Student: The target is the pentatricopeptide repeat-containing protein At4g38010-like, from rosids.

Target sequence: MFVRDVVSWTIMIAGLGQSNHPKESLELFSKILTLGISPDGIIVTTVLSACASLGTLGFGTRVHEYIDQRGIKWDIHIGTAIVDMYAKCGCIEMALQIFNNMPQRNTFTWNALLCGLALHGIVQEALKFFDVMIISDVKPKEY

Starting binder: DEEEIEEIIMTMRNLLRIAFEKGAPDEDIERLARRIEAFAAEHDDDGLIRFVRKFRRRLERRRAQ

Modelled complex:
């Protein structure tokens, strides 16, 4: 019997994400939780991406709730993954709520929202956000 | 930022493709095409112009049917 740490699980799940095995990613995540291992940011973003790919809103919602329950710190990567999951699963209201409450957004965040809106036939709204994205791309960086 | 420009271009391509494939109204596709063309002209991106032109030709063929 081998004991695996979170780094080993992260490598395994990242490999499944890179090789487009979304169902296996969800199964492995469930096993990690059963073993009492605390997923890191890479694990949760990979699983959220798998949920988006499969359209499994129920599982994705549980991962989102897990992140909040365990106090996993939101960064732009986790926020983007949650927006992507809700948008691709067709839960546009939730995707917009998360998007609007994020302190920072990058082009991947915008892409997730816009493509999700278009995928579910809400093209007029996607055009409005597209205009906002174009304006935002000229914002200067500060050090 | 060249990296941000490239990602915006990727988003534009995806949005136009998805809107066309999902059967969005011709007016919405045309609005999006015009906005992408304006962005391409501002950044001298001939590849993006050619991409939009391909979709305009596909739209015209669809209308002729």
């Amino acid at each position: 019997m081998f004991v695996r740490d979170v780094v080993s699980w992260t490598i395994m799940i990242a490999g499944l994400g890179q090789s487009n095995h979304p169902k296996e990613s969800l199964e492995l995540f469930s096993k990690i939780l059963t073993l009492g291992i605390s997923p890191d940011g890479i694990i949760v973003t990979t699983v959220l991406s798998a949920c988006a790919s499969l359209g499994t809103l129920g599982f994705g919602t549980r991962v989102h709730e897990y992140i909040d329950q365990r106090g996993i710190k939101w960064d732009i990567h986790i926020g983007t993954a949650i927006v992507d999951m809700y948008a691709k699963c067709g839960c546009i209201e939730m995707a917009l709520q998360i998007f609007n409450n994020m302190p920072q957004r990058n082009t991947f965040t915008w892409n997730a929202l816009l493509c999700g809106l278009a995928l579910h036939g809400i093209v007029q709204e996607a055009l409005k956000f597209f205009d906002v994205m174009i304006i935002s791309d000229v914002k200067p960086k500060e050090y | 930022d060249e990296e941000e420009i490239e990602e915006i271009i990727m988003t534009m391509r995806n949005l136009l493709r998805i809107a066309f494939e999902k059967g969005a109204p011709d007016e919405d596709i045309e609005r999006l095409a015009r906005r992408i063309e304006a962005f391409a002209a501002e950044h001298d991106d001939d590849g993006l112009i050619r991409f939009v032109r391909k979709f305009r030709r596909r739209l015209e063929r669809r209308r002729a049917q």

All structures and outcomes here are computed predictions, not measurements.

What does I18M+K22R+F39L do to the binder?

Tutor: It is expected to hurt, so the starting design remains the parent sequence. Originally, I18 and K22 in the binder's first helix rest against the target's C115, A118 and L119, while F39 in the second helix meets the target's I134. The mutant cannot be placed reliably, leaving the cause unclear.

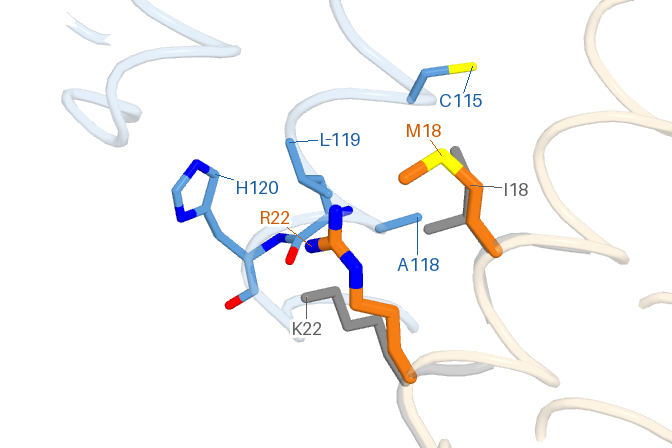
I18M and K22R are overlaid on the parent's pose near target C115, A118, L119 and H120, with old side chains gray, new ones orange and target residues blue. In every panel, a dashed line is a polar contact in that particular model; the description keeps to bonds found in a majority of the models.

Student: What about L15M?

Tutor: This edit is predicted to strengthen binding, and it joins the parent sequence. In the first helix, L15 touches the target's F130, whereas M15 reaches its L114 and A126. The binder's I8 also settles against target F130, M133 and I134, though binder A24 loses target V123. Flexible, unbranched methionine probably fits this hydrophobic patch more easily than leucine.

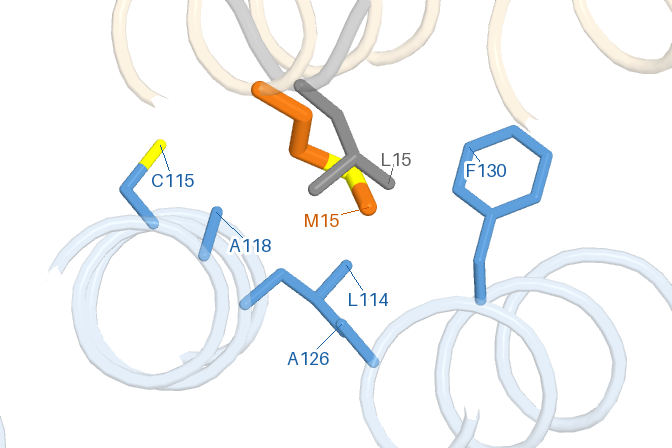
L15M is shown with target L114, C115, A118, A126 and F130.

Student: How does R31V+L32F fare?

Tutor: It is expected to be a far weaker binder and is dropped. In the parent's second helix, R31 lies along the target's Q124 and L127, and L32 against its V123 and L127. No dependable pose emerges for the mutant. Valine shortens one side chain and phenylalanine enlarges its neighbour, and either could spoil the fit.

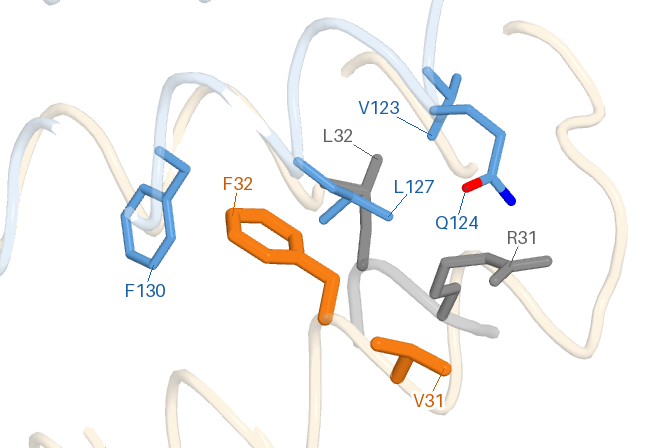
R31V and L32F are shown with target V123, Q124, L127 and F130.

Student: And M12G+R31Q?

Tutor: That pair is superior by the score and is carried forward. Glycine gives up nearly all of M12's contact with the target's F130, but the binder's M15 now reaches that ring. Q31 hydrogen-bonds to the target's Q124, where arginine only lay alongside, and binder D28 bonds to Q124 too. An amide partner at 31 or extra room at 12 might explain the gain, but neither edit is tested alone.

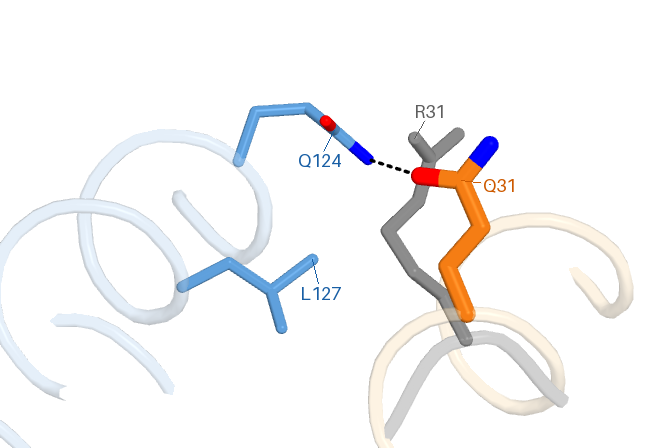
R31Q is shown with target Q124 and L127.

Student: What happens with I8V+A24S?

Tutor: It is predicted to be neutral, so the parent sequence stays. V8 meets the same target residues as isoleucine, F130, M133 and I134, so a slightly smaller hydrophobic group seems sufficient. In the binder's loop, A24 only grazes the target's V123, and serine remains just as peripheral.

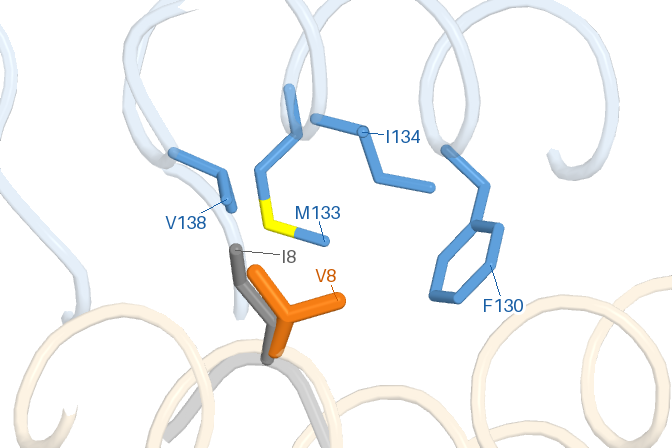
I8V is shown with target F130, M133, I134 and V138.

Student: What is the prediction for A19P+F39Q?

Tutor: It is expected to hurt badly and is set aside. P19 presses against the target's A118 and L119, where alanine was at the fringe. Q39 keeps phenylalanine's contact with target I134 and adds a hydrogen bond to D131. However, the binder's I18 loses A118, its D28 loses the bond to Q124, and its R35 leaves F130. Proline may distort the first helix, or glutamine may cover the hydrophobic surface poorly. New contacts do not guarantee a better interface.

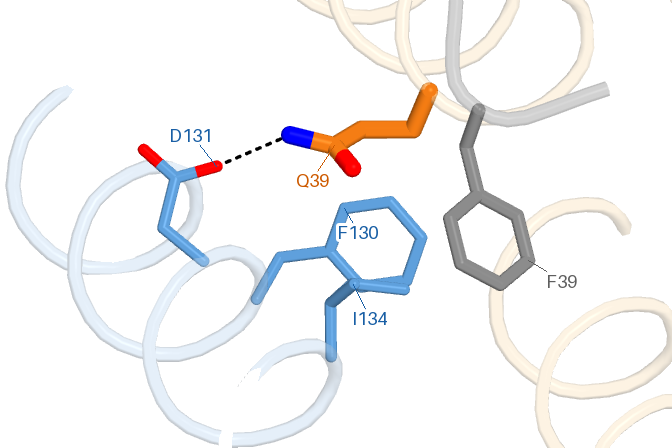
F39Q is shown with target F130, D131 and I134.

Student: Where does T11Q+A24F land?

Tutor: It is far inferior by the score, with no trustworthy pose, and is not kept. The parent's T11 hydrogen-bonds to the target's N111 and nestles against L114 and M133, while binder A24 is marginal to the interface. Glutamine may be too long for threonine's niche, though the bulky ring in the loop could also be responsible.

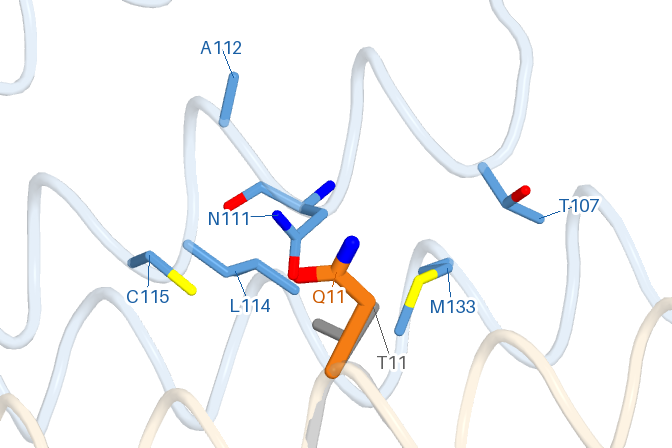
T11Q is overlaid on the parent's pose near target T107, N111, A112, L114, C115 and M133.

Student: How about K22R+F39Y+F51Y?

Tutor: No real change in binding is predicted, and the parent sequence stands. R22 leans on the target's L119 as lysine does, and Y39 retains the ring's contact with target I134. Position 51, in the binder's third helix, has no lasting target contact with either residue. These conservative swaps appear to preserve the existing roles.

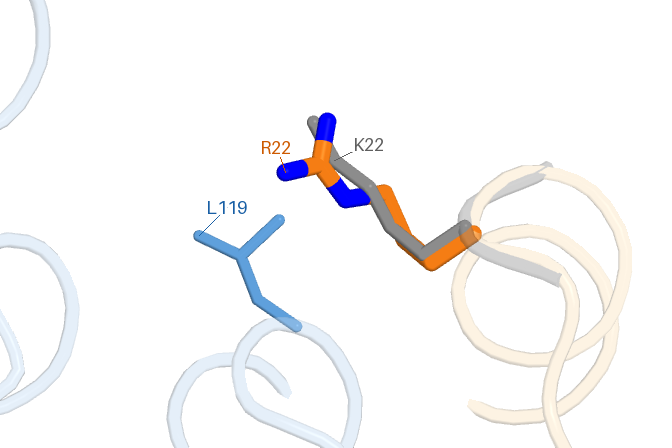
K22R is shown with target L119.

Student: What does A19M do?

Tutor: It is expected neither to help nor to hurt, and is not adopted. Alanine only brushes the target's A118 and V123. Methionine makes proper contact with V123, but the binder's L32 loses it, so one hydrophobic contact may simply replace another.

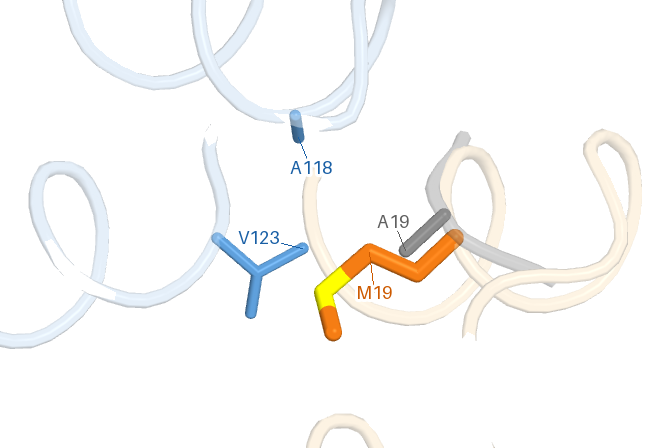
A19M is shown with target A118 and V123.

Student: And E7D+N14K+L32F?

Tutor: This mutant is predicted to weaken binding, so it is discarded. In the first helix, the shorter D7 still touches the target's T107 but loses glutamate's hydrogen bond to it. K14 stays beside target C115 but loses asparagine's bond to N111. F32 trades target V123 for F130 while keeping L127. The lost bonds are a plausible cause, although L32F has now appeared in two unfavorable combinations.

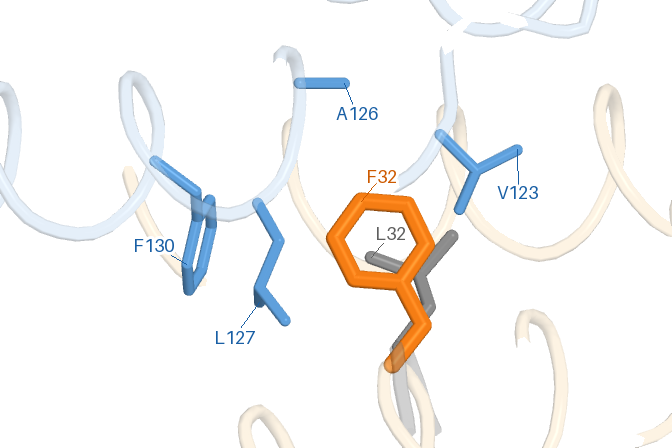
L32F is shown with target V123, A126, L127 and F130.

Student: What comes of E3Q+E4L+F39Y?

Tutor: It is predicted to be beneficial and becomes the parent sequence. Near the start of the first helix, E4 only skims the target's loop at D137, V138 and K139, whereas L4 sits against V138. The binder's E7 gains contact with target P140 and a hydrogen bond to the backbone of K141. Position 3 has no persistent contact either way, and Y39 stays on target I134. Since F39Y was part of a neutral mutant, leucine's match with valine is a likely contributor, though unproven.

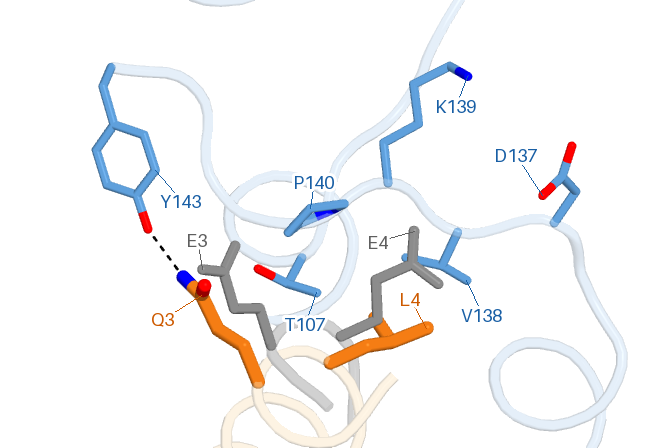
E3Q and E4L are shown with target T107, D137, V138, K139, P140 and Y143.

Student: What about T11V?

Tutor: It is about level by the score, so threonine stays. Valine cannot make threonine's hydrogen bond to the target's N111, but it has nearly the same shape and still touches N111, L114 and M133. Here a compact fit seems to matter more than the hydroxyl.

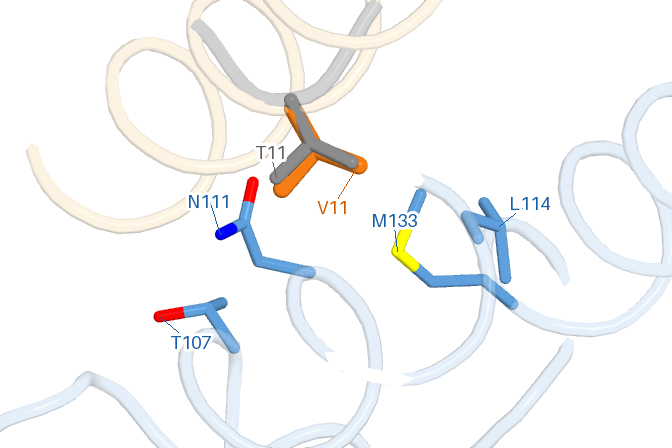
T11V is shown with target T107, N111, L114 and M133.

Student: How does L4F+E7V+G12W compare?

Tutor: It is predicted to be strongly deleterious and is rejected. Its position on the target is uncertain, so only the parent offers clues. There, L4 meets the target's V138, E7 hydrogen-bonds to its T107 and K141 backbone, and G12 lies near its F130. A valine side chain cannot form those bonds, and either new ring could crowd the interface.

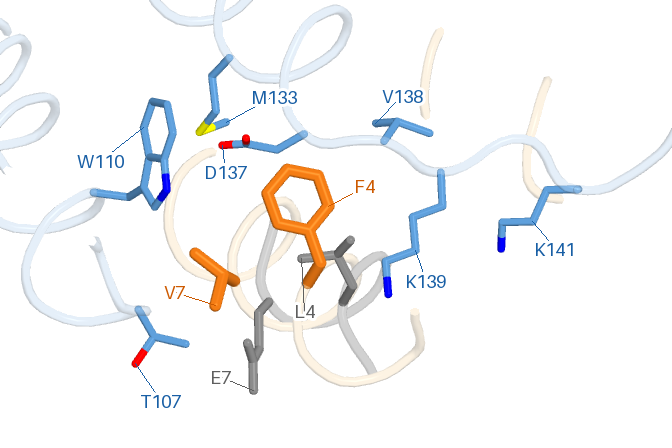
L4F and E7V are shown with target T107, W110, M133, D137, V138, K139 and K141.

Student: What does K22R do by itself?

Tutor: The edit is predicted to be neutral, and lysine is retained. Arginine keeps the contact with the target's L119 and adds a hydrogen bond to its backbone. Meanwhile, the binder's E7 loses target P140 and its L32 loses V123, which may offset the new bond.

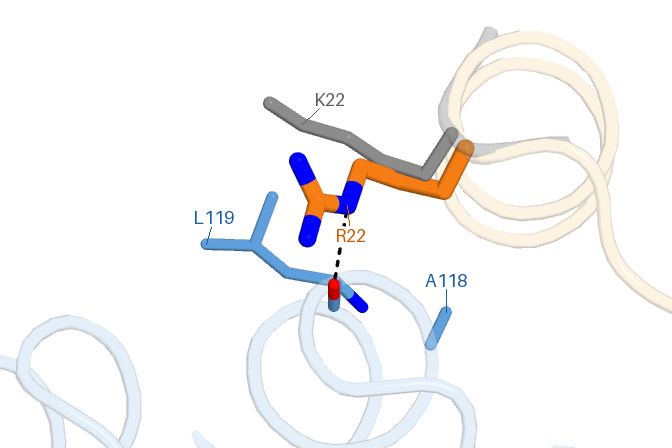
K22R is shown with target A118 and L119.

Student: And G12A+D26P+F55Q?

Tutor: This mutant is expected to be a stronger binder, and all three edits are kept. Alanine's methyl group rests on the target's F130, which glycine hardly reaches, and alanine generally suits a helix better. The binder's Y39 also gains F130, while its T11 loses target M133. Positions 26 and 55, in the second and third helices, have no consistent target contact before or after. G12A offers the most direct explanation, but the others could act through the binder's fold.

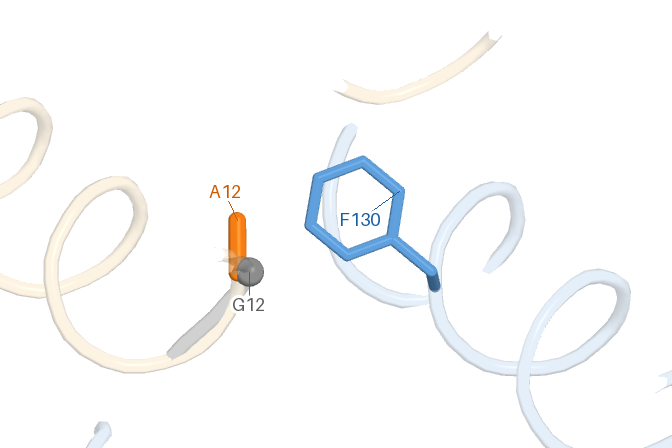
G12A is shown with target F130.

Student: What about combining T11V+A19M+K22R?

Tutor: Together they are expected to hurt, so the parent sequence is unchanged. V11 gives up the hydrogen bond to the target's N111 but picks up M133, M19 moves onto target A118, and R22 bonds to the backbone of L119. Across the binder's second helix, D28 loses its bond to target Q124, L32 loses V123, and Y39 loses F130. Each edit was neutral alone in an earlier parent, but in this one their combination may shift that helix unfavorably.

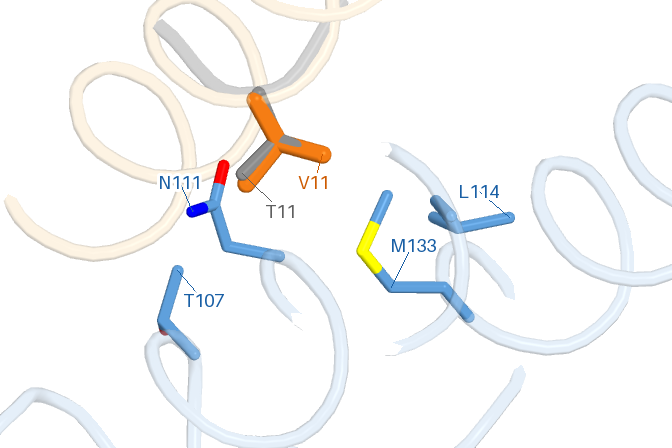
T11V is shown with target T107, N111, L114 and M133.

Student: What does E60A change?

Tutor: It is predicted to leave binding much the same and is not taken up. Neither glutamate nor alanine at this third-helix position maintains contact with the target, which fits the lack of effect.

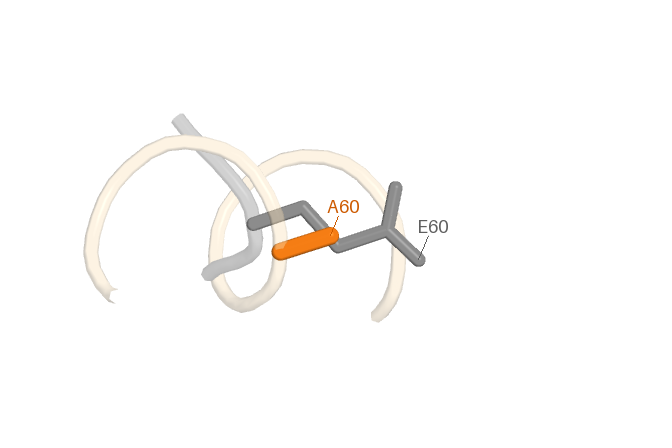
E60A is shown with no target residue close enough to be drawn.

Student: Which design is best overall?

Tutor: The parent sequence reached with G12A+D26P+F55Q. Relative to the start, it carries E3Q+E4L+M12A+L15M+D26P+R31Q+F39Y+F55Q. It is expected to be a far stronger binder, and its interface is predicted with confidence.

Final binder: DEQLIEEIIMTARNMLRIAFEKGAPPEDIEQLARRIEAYAAEHDDDGLIRFVRKQRRRLERRRAQ

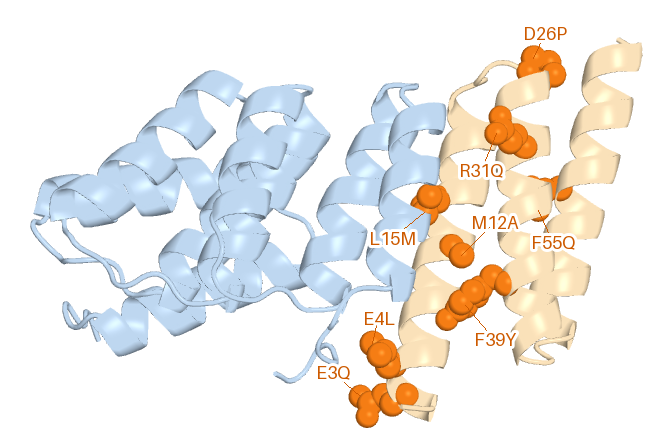
The final complex shows the target in pale blue and the binder in pale orange, with side chains that differ from the start as orange spheres.

Student: So what does this target want from a binder?

Tutor: The predictions favor two helices covering the hydrophobic surface around the target's F130. On the binder's first helix, that means flexible methionine at 15, the one gain traced to a single edit, with isoleucine or valine at 8, small alanine at 12 and compact threonine or valine at 11. Leucine at 4 meets the target's V138, while I18 and lysine or arginine at 22 cover its L119. On the second helix, they favor leucine at 32 against target V123 and an aromatic ring at 39 against I134.

Polar partners border this surface in the favored design. Binder E7 bonds to target T107 and the K141 backbone, binder N14 to N111, and binder D28 and Q31 to Q124. Binder R35 forms a salt bridge with target D131.

The predictions disfavor mutants with proline at 19, large rings at 4, 12, 24 or 32, glutamine at 11, a shortened side chain at 7, or no ring at 39. Those edits all came in combinations, so each is only a suspect. The predictions also argue against assuming that an extra hydrogen bond will help, or that individually neutral edits will stay neutral together.